# A nanobody against a Lactococcus Spx/MgsR family protein

The nanobody covers a largely helical surface near the C-terminus of its target, an Spx/MgsR family RNA polymerase-binding regulatory protein from Lactococcus. The surface mixes charged side chains with exposed aromatic rings and extends to an earlier helix. Every structure and binding outcome here is a computational prediction, and none comes from an assay.

Target sequence: MIKVFVKPGSGSCRSAIKWFKKLDIPFQLIQLKDLSKEDLIHILSLTDQGVNQLITQNRGNSSAKGYQVRKHMDESASFDDLLELIRAHPETIKAPIITDEHKLLIGYNDEEIRTFIPRIKRDLQWQQFLH

Starting nanobody: EVQLVESGGGLVQTGGSLRLSCTASGSLSSFLITGWYRQVPGTQYELVAGIDWGDDIKYEDSVKGRFTISRDNAKNTLYLQMNSLKPEDTGMYYCAGLSDDEPDPSWGQGTQVTVSS

Backbone model:
């Protein structure tokens, strides 16, 4: 099941949602403030760099909060603490976060999001091209 | 709208080689599938080769082993290397691309390939 984790006020999140709907690809929309422990474990299992890969590097207030979130996470011993920090500070997290059973995409990228096209639809694209 | 422009056609002897190029006005990577079609005068268009966004490749049976499709996204160019050319390969060759937004492929204007005996 494809899951799309979002935060309010993000153009990239809207673009990802629009893309999946345009191609009629089923997905579950999840707000970062409602992130489950199971989903966070899964997201982190797909990262190369752990939580550091998820934190924004925006200039201004988000960068400062991102540093504080990272510092707090380095001192944390449990995923419950990490989960609550993410839920409390979704603005510090890169969004959208897009997952299935094996793949992770952070942010909206026109080319990489295509890896979420199901094999059945990829075969139909070939039929459309060959026709 | 992304436009496609072919080049590299010409006259070549049987057994010779040509490399066709197709340049996109926008990003070539914007296409789900890109490829080459050909038309011998008085016949229908037929697929020669195609490559999709995930590097799946398909060839017409008559060109397998002789033609190689490839792309270079950094140069925004699709290639068709044609080796061991035969008179039957003579025709107008078209670059085509299928995008997310459209039901039908976009086509270039074509480049002529003529293989003499």
């Amino acid at each position: 099941m494809i899951k799309v984790f979002v935060k309010p006020g993000s153009g990239s999140c809207r673009s990802a949602i629009k893309w999946f709907k345009k191609l009629d690809i089923p997905f579950q929309l999840i707000q970062l403030k409602d992130l489950s422990k199971e989903d966070l474990i899964h997201i982190l299992s797909l990262t190369d760099q752990g939580v550091n890969q998820l934190i924004t590097q925006n200039r201004g207030n988000s960068s400062a909060k991102g540093y504080q979130v990272r510092k707090h996470m380095d001192e944390s011993a449990s995923f419950d603490d990490l989960l609550e920090l993410i839920r409390a500070h979704p603005e510090t997290i890169k969004a959208p976060i897009i997952t299935d059973e094996h793949k992770l995409l952070i942010g909206y990228n026109d080319e990489e999001i295509r890896t979420f096209i199901p094999r059945i639809k990829r075969d139909l694209q070939w039929q459309q091209f060959l026709h | 709208e992304v436009q496609l422009v072919e080049s590299g056609g010409g006259l070549v002897q049987t057994g010779g080689s040509l490399r066709l190029s197709c340049t996109a006005s926008g990003s070539l990577s914007s296409f789900l599938i890109t490829g080459w079609y050909r038309q011998v005068p008085g016949t229908q268009y037929e697929l020669v080769a195609g490559i999709d966004w995930g590097d799946d490749i398909k060839y017409e049976d008559s060109v397998k082993g002789r033609f190689t499709i490839s792309r270079d996204n950094a140069k925004n160019t699709l290639y068709l290397q044609m080796n061991s050319l035969k008179p039957e390969d003579t025709g107008m060759y078209y670059c085509a691309g299928l995008s997310d937004d459209e039901p039908d492929p976009s086509w270039g204007q074509g480049t002529q390939v003529t293989v003499s005996s």

Numbering is sequential along each chain and follows no antibody scheme. All substitutions are in the binder, and the residues they contact are the target's. Each variant is built on and compared with the template, the best design so far.

## The CDR loops over R114, R122 and F129

Could S to F at position 30, A to L at 96 and L to S at 98 boost affinity? The backbone of binder S30 hydrogen-bonds to target R114. In CDR3, A96 rests against F129, and L98 against Q125, Q128 and F129.

No, they likely reduce it, and no reliable bound structure emerges. Serine may leave F129 poorly covered, while the two larger residues may crowd the interface, but their effects cannot be separated.

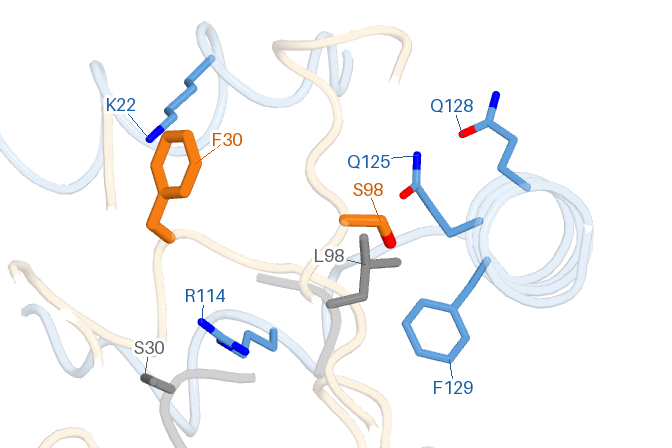
L to S at 98 and S to F at 30 are shown with target K22, R114, Q125, Q128 and F129, with old side chains gray, new ones orange and target residues blue. In every panel, a dashed line is a polar contact in that particular model; the text follows the consensus of the predictions, so the two can differ.

What do S to N at position 29, S to E at 30 and G to Y at 54 do to binding? Binder S29 touches and hydrogen-bonds to E111. The backbones of S29 and S30 bond to R114, and that of G54 to R122.

They weaken predicted binding sharply, leaving the placement of the binder uncertain. A tyrosine ring may be hard to fit where glycine approaches R122, though either CDR1 substitution could contribute.

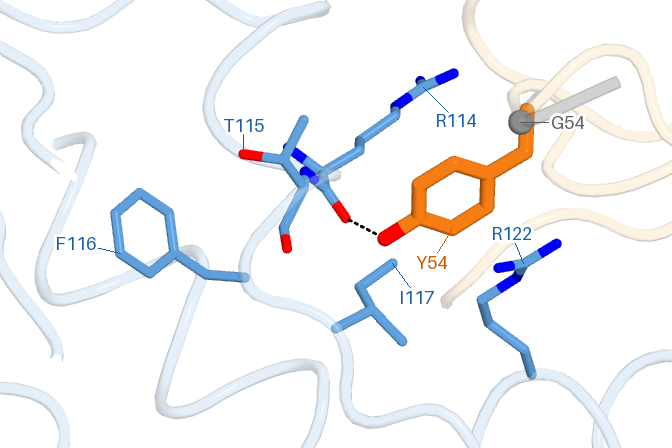
G to Y at 54 is shown with target R114, T115, F116, I117 and R122.

Which way do I to A at position 33 and D to L at 104 shift affinity? Binder I33 nestles against Q125, W126 and F129, whereas D104 only grazes Q128.

Steeply downward, by prediction, with no dependable model of the complex. The likelier cause is alanine, which would leave a gap beside two aromatic rings that isoleucine covers.

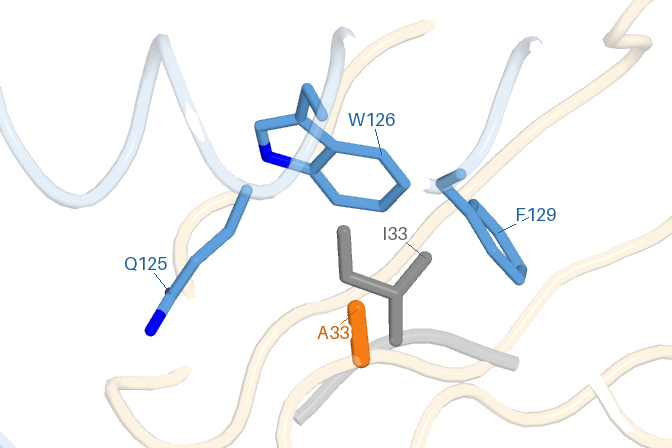
I to A at 33 is shown with target Q125, W126 and F129.

Is the variant with S to Y at position 29 and D to K at 52 an upgrade or a downgrade? Binder S29 bonds to E111 and R114. D52 forms a salt bridge with R122 and both hydrogen-bonds to and lies against W126.

It is a large predicted downgrade, and the binding mode is unresolved. Lysine would replace attraction to R122 with repulsion, a plausible cause, although the bulky tyrosine may also interfere.

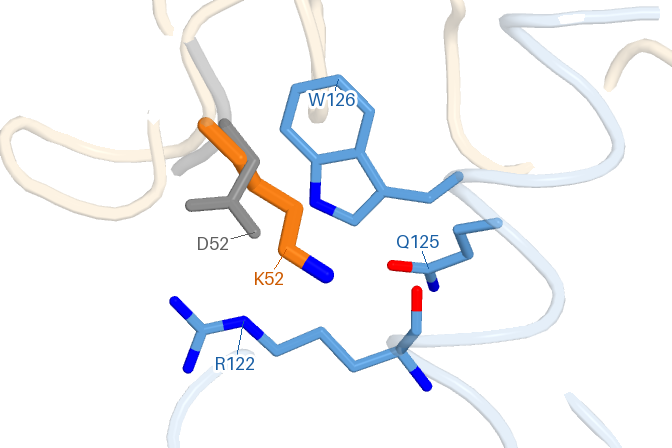
D to K at 52 is shown with target R122, Q125 and W126, with the variant laid onto the earlier design's pose.

## Around W126 and E111

Are I to V at position 33 and D to W at 56 deleterious? Binder I33 contacts Q125, W126 and F129, and D56 forms salt bridges with R119 and R122.

No, they are predicted to be about neutral. V33 keeps all three partners, while W56 gives up the salt bridges and lies against R119, R122 and W126. Its broad ring may compensate for the lost charge pairing. The template stays the same.

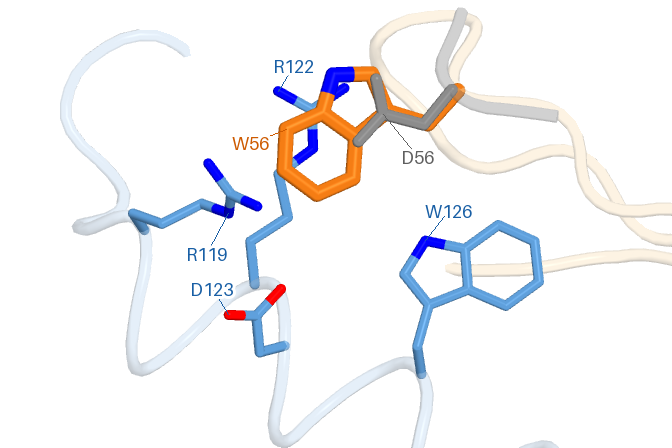
D to W at 56 is shown with target R119, R122, D123 and W126.

What do I to L at position 33 and P to E at 103 do to the interaction? Binder I33 sits against Q125, W126 and F129, and the backbone of P103 hydrogen-bonds to Q128.

Nothing notable; the modelled interaction holds. L33 reaches the same three residues, and E103 makes no lasting contact. Binder L47 now touches F129, while binder W53 loses its hydrogen bond to Q125. Position 33 seems to accept several branched aliphatic shapes, but these substitutions are not kept.

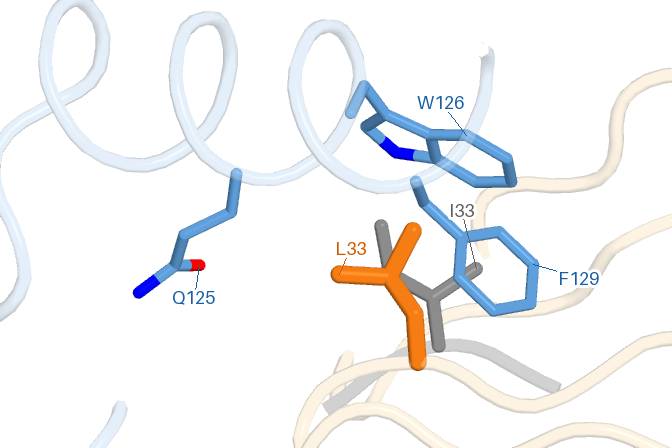
I to L at 33 is shown with target Q125, W126 and F129.

Could S to H at position 29 and I to H at 33 boost affinity? Binder S29 bonds to E111 and R114, and I33 covers Q125, W126 and F129.

No, they likely reduce it greatly, and no trustworthy complex is predicted. A flat, polar histidine may be a poor replacement for an aliphatic side chain at 33, though the one at 29 may share the blame.

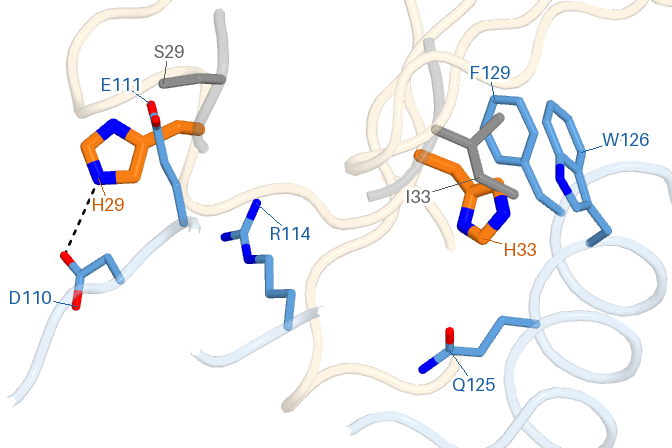
I to H at 33 and S to H at 29 are shown with target D110, E111, R114, Q125, W126 and F129.

What do S to Q at position 29 and K to R at 58 do to binding? Binder S29 touches E111 and hydrogen-bonds to it and to R114, while K58 lies along W126.

Predicted binding holds steady. Q29 keeps both hydrogen bonds, though it no longer fits closely against E111, and R58 still lies along W126. Each seems to do much the same job as its predecessor, and the starting design remains the template.

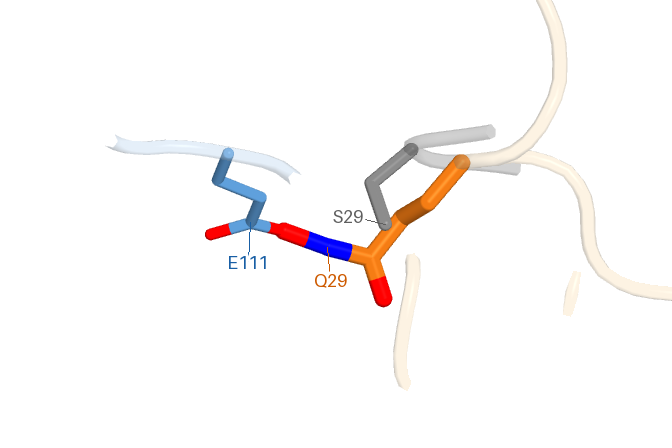
S to Q at 29 is shown with target E111.

## CDR3 and the charged edges

Which way do D to E at position 100 and P to N at 105 shift affinity? Binder D100 forms a salt bridge with R114, and P105 rests on F129.

Upward; affinity likely rises. E100 keeps the R114 bridge and adds a salt bridge with K22 and a hydrogen bond to W19. Its extra methylene probably brings the earlier helix within reach. N105 stays against F129 and also hydrogen-bonds to its backbone, so either substitution may help. Both enter the template.

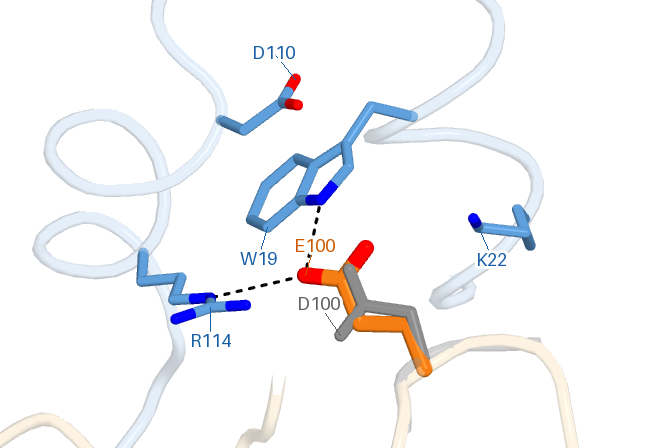
D to E at 100 is shown with target W19, K22, D110 and R114.

Is the variant with S to V at position 30 and D to E at 56 an upgrade or a downgrade? The backbone of binder S30 bonds to R114, and D56 pairs with R119 and R122.

It is a predicted upgrade. V30 only brushes R114, but E56 keeps both salt bridges while also touching and hydrogen-bonding to W126. The longer acid seems to combine charge pairing with the ring contact that tryptophan made here, though valine's share is unknown. Both are carried forward.

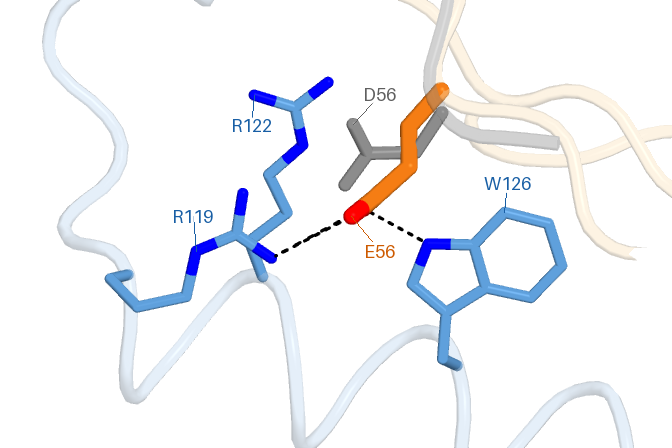
D to E at 56 is shown with target R119, R122 and W126.

Are G to D at position 54, K to R at 58 and P to A at 103 deleterious? In this template, binder G54 only skims R122, K58 lies along W126, and the backbone of P103 bonds to Q128.

No, they are predicted to be advantageous. D54 settles against R122 in a salt bridge. R58 stays on W126 and pairs with D123, despite nearing the like-charged R119, while A103 has no persistent contact. Elsewhere in the binder, V30 gains a backbone bond to R114, L47 reaches F129 and E100 presses against W19. W53 loses its I117 contact and Q125 bond, and E56 its W126 bond.

The new salt bridges plausibly outweigh these losses. Arginine at 58 brought no gain in its earlier pairing, so any benefit may depend on its neighbors. All three substitutions join the template.

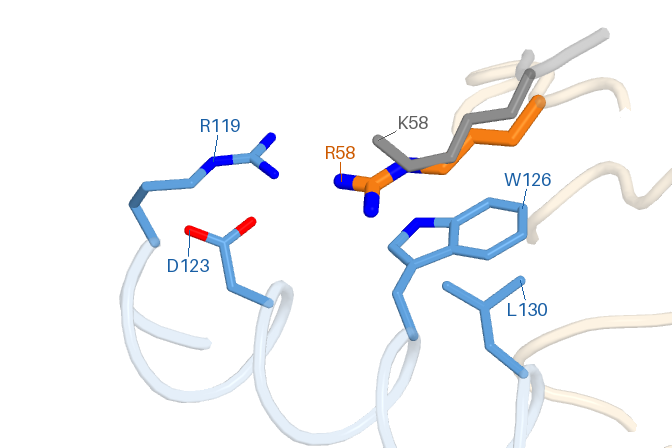
K to R at 58 is shown with target R119, D123, W126 and L130.

What do S to G at position 29 and E to G at 100 do to the interaction? Binder S29 bonds to E111 and R114. E100 now lies against W19 and L23, hydrogen-bonds to W19 and pairs with R114.

They loosen the predicted interaction severely. G29 retains only the backbone bond to R114, and G100 hardly reaches L23. Binder A96 also leaves F129, while W53 gains contact with I117 and D101 with K22. Removing two polar anchors probably explains the drop, and the glycines may make the loops floppier too.

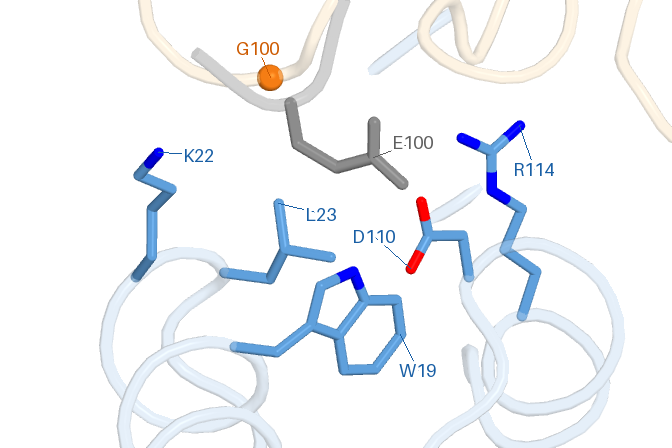
E to G at 100 is shown with target W19, K22, L23, D110 and R114.

## The F129 face and its neighbors

Could I to Y at position 33 and T to W at 34 boost affinity? Binder I33 contacts Q125, W126 and F129, while T34 just grazes F129.

No, they likely reduce it drastically, with no convincing bound arrangement. Two large rings probably overfill the space beside the target's own aromatics, and tryptophan might also disturb the nanobody's fold.

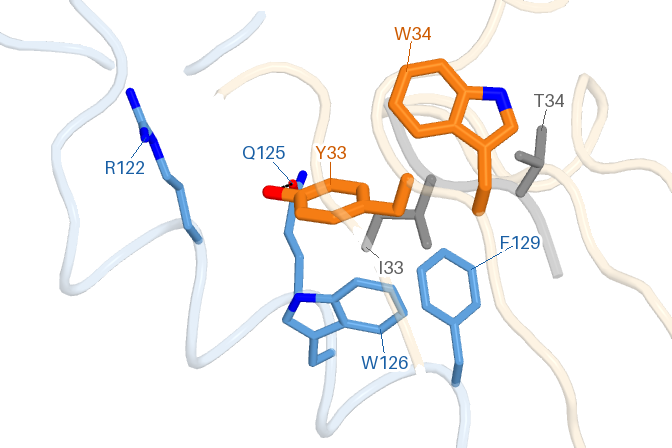
I to Y at 33 and T to W at 34 are shown with target R122, Q125, W126 and F129.

What do G to K at position 50, D to Y at 54 and R to S at 58 do to binding? Binder G50 lightly touches W126 and F129, D54 pairs with R122, and R58 pairs with D123 and lies along W126.

They weaken predicted binding greatly, and the binder cannot be placed reliably. The side chains behind two salt bridges are gone, and lysine may not fit where glycine sits. Both variants with tyrosine at 54 fare badly, though neither isolates it.

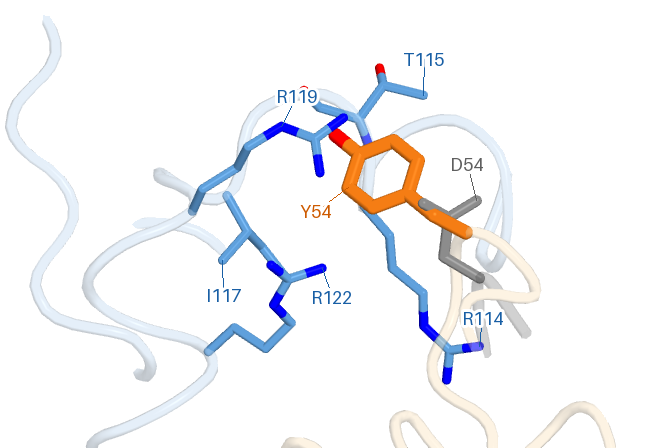
D to Y at 54 is shown with target R114, T115, I117, R119 and R122.

Which way do S to Q at position 29 and G to I at 97 shift affinity? Binder S29 bonds to E111 and R114, and G97 makes only glancing contact with F129.

Far downward, by prediction. Q29 touches E111 without a hydrogen bond but keeps its backbone bond to R114, and I97 still only grazes F129. Binder W53 regains I117, but L32 loses contact with R114, E100 its close fit against W19, and D101 its salt bridge with K22. Since glutamine is tolerated in an earlier variant, isoleucine may be distorting CDR3, though the local contacts do not settle this.

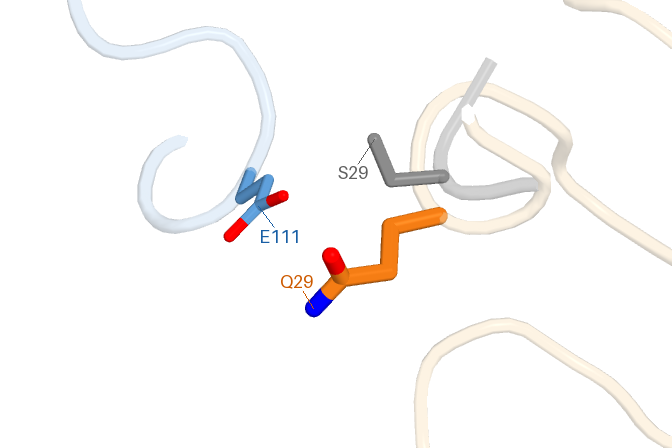
S to Q at 29 is shown with target E111.

## The whole interface

The best design is the template reached with the substitutions at 54, 58 and 103. It carries V30, D54, E56, R58, E100, A103 and N105, and is predicted to bind far better than the start, with a confidently modelled interface.

Final nanobody: EVQLVESGGGLVQTGGSLRLSCTASGSLSVFLITGWYRQVPGTQYELVAGIDWDDEIRYEDSVKGRFTISRDNAKNTLYLQMNSLKPEDTGMYYCAGLSEDEADNSWGQGTQVTVSS

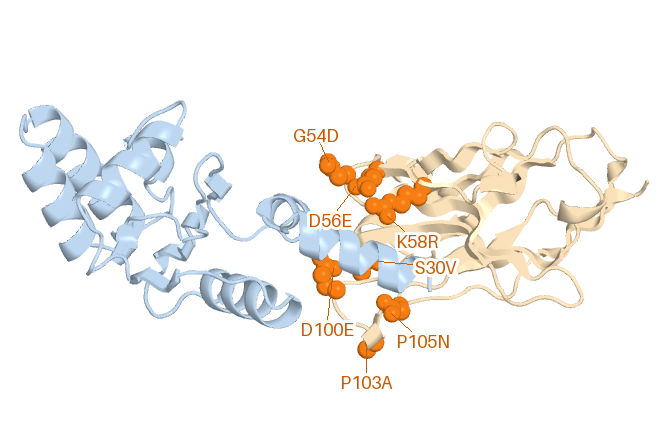
The final complex is shown with the target pale blue, the binder pale orange and the side chains that differ from the start as orange spheres.

The predictions favor a snug hydrophobic center over target W126 and F129. Binder position 33 suits isoleucine, valine or leucine, supported by Y37, L47, A96 and L98, while L32 and W53 lie against R114.

Around that center, they favor acids facing the target's basic residues: D52 and D54 at R122, E56 at R119 and R122, E100 at R114 and W19, and D101 at K22. The longer glutamate appears useful at 56 and 100. Position 58 suits a long basic side chain along W126, with arginine able to reach D123, and serine at 29 supplies a hydrogen bond to E111. Position 103 appears tolerant.

The predictions disfavor alanine or aromatic rings at 33, lysine at 52, tyrosine at 54, glycines at 29 and 100, and added bulk at 34, 50, 96 or 97. Each of these is tested alongside other substitutions, so the individual warnings remain inferences.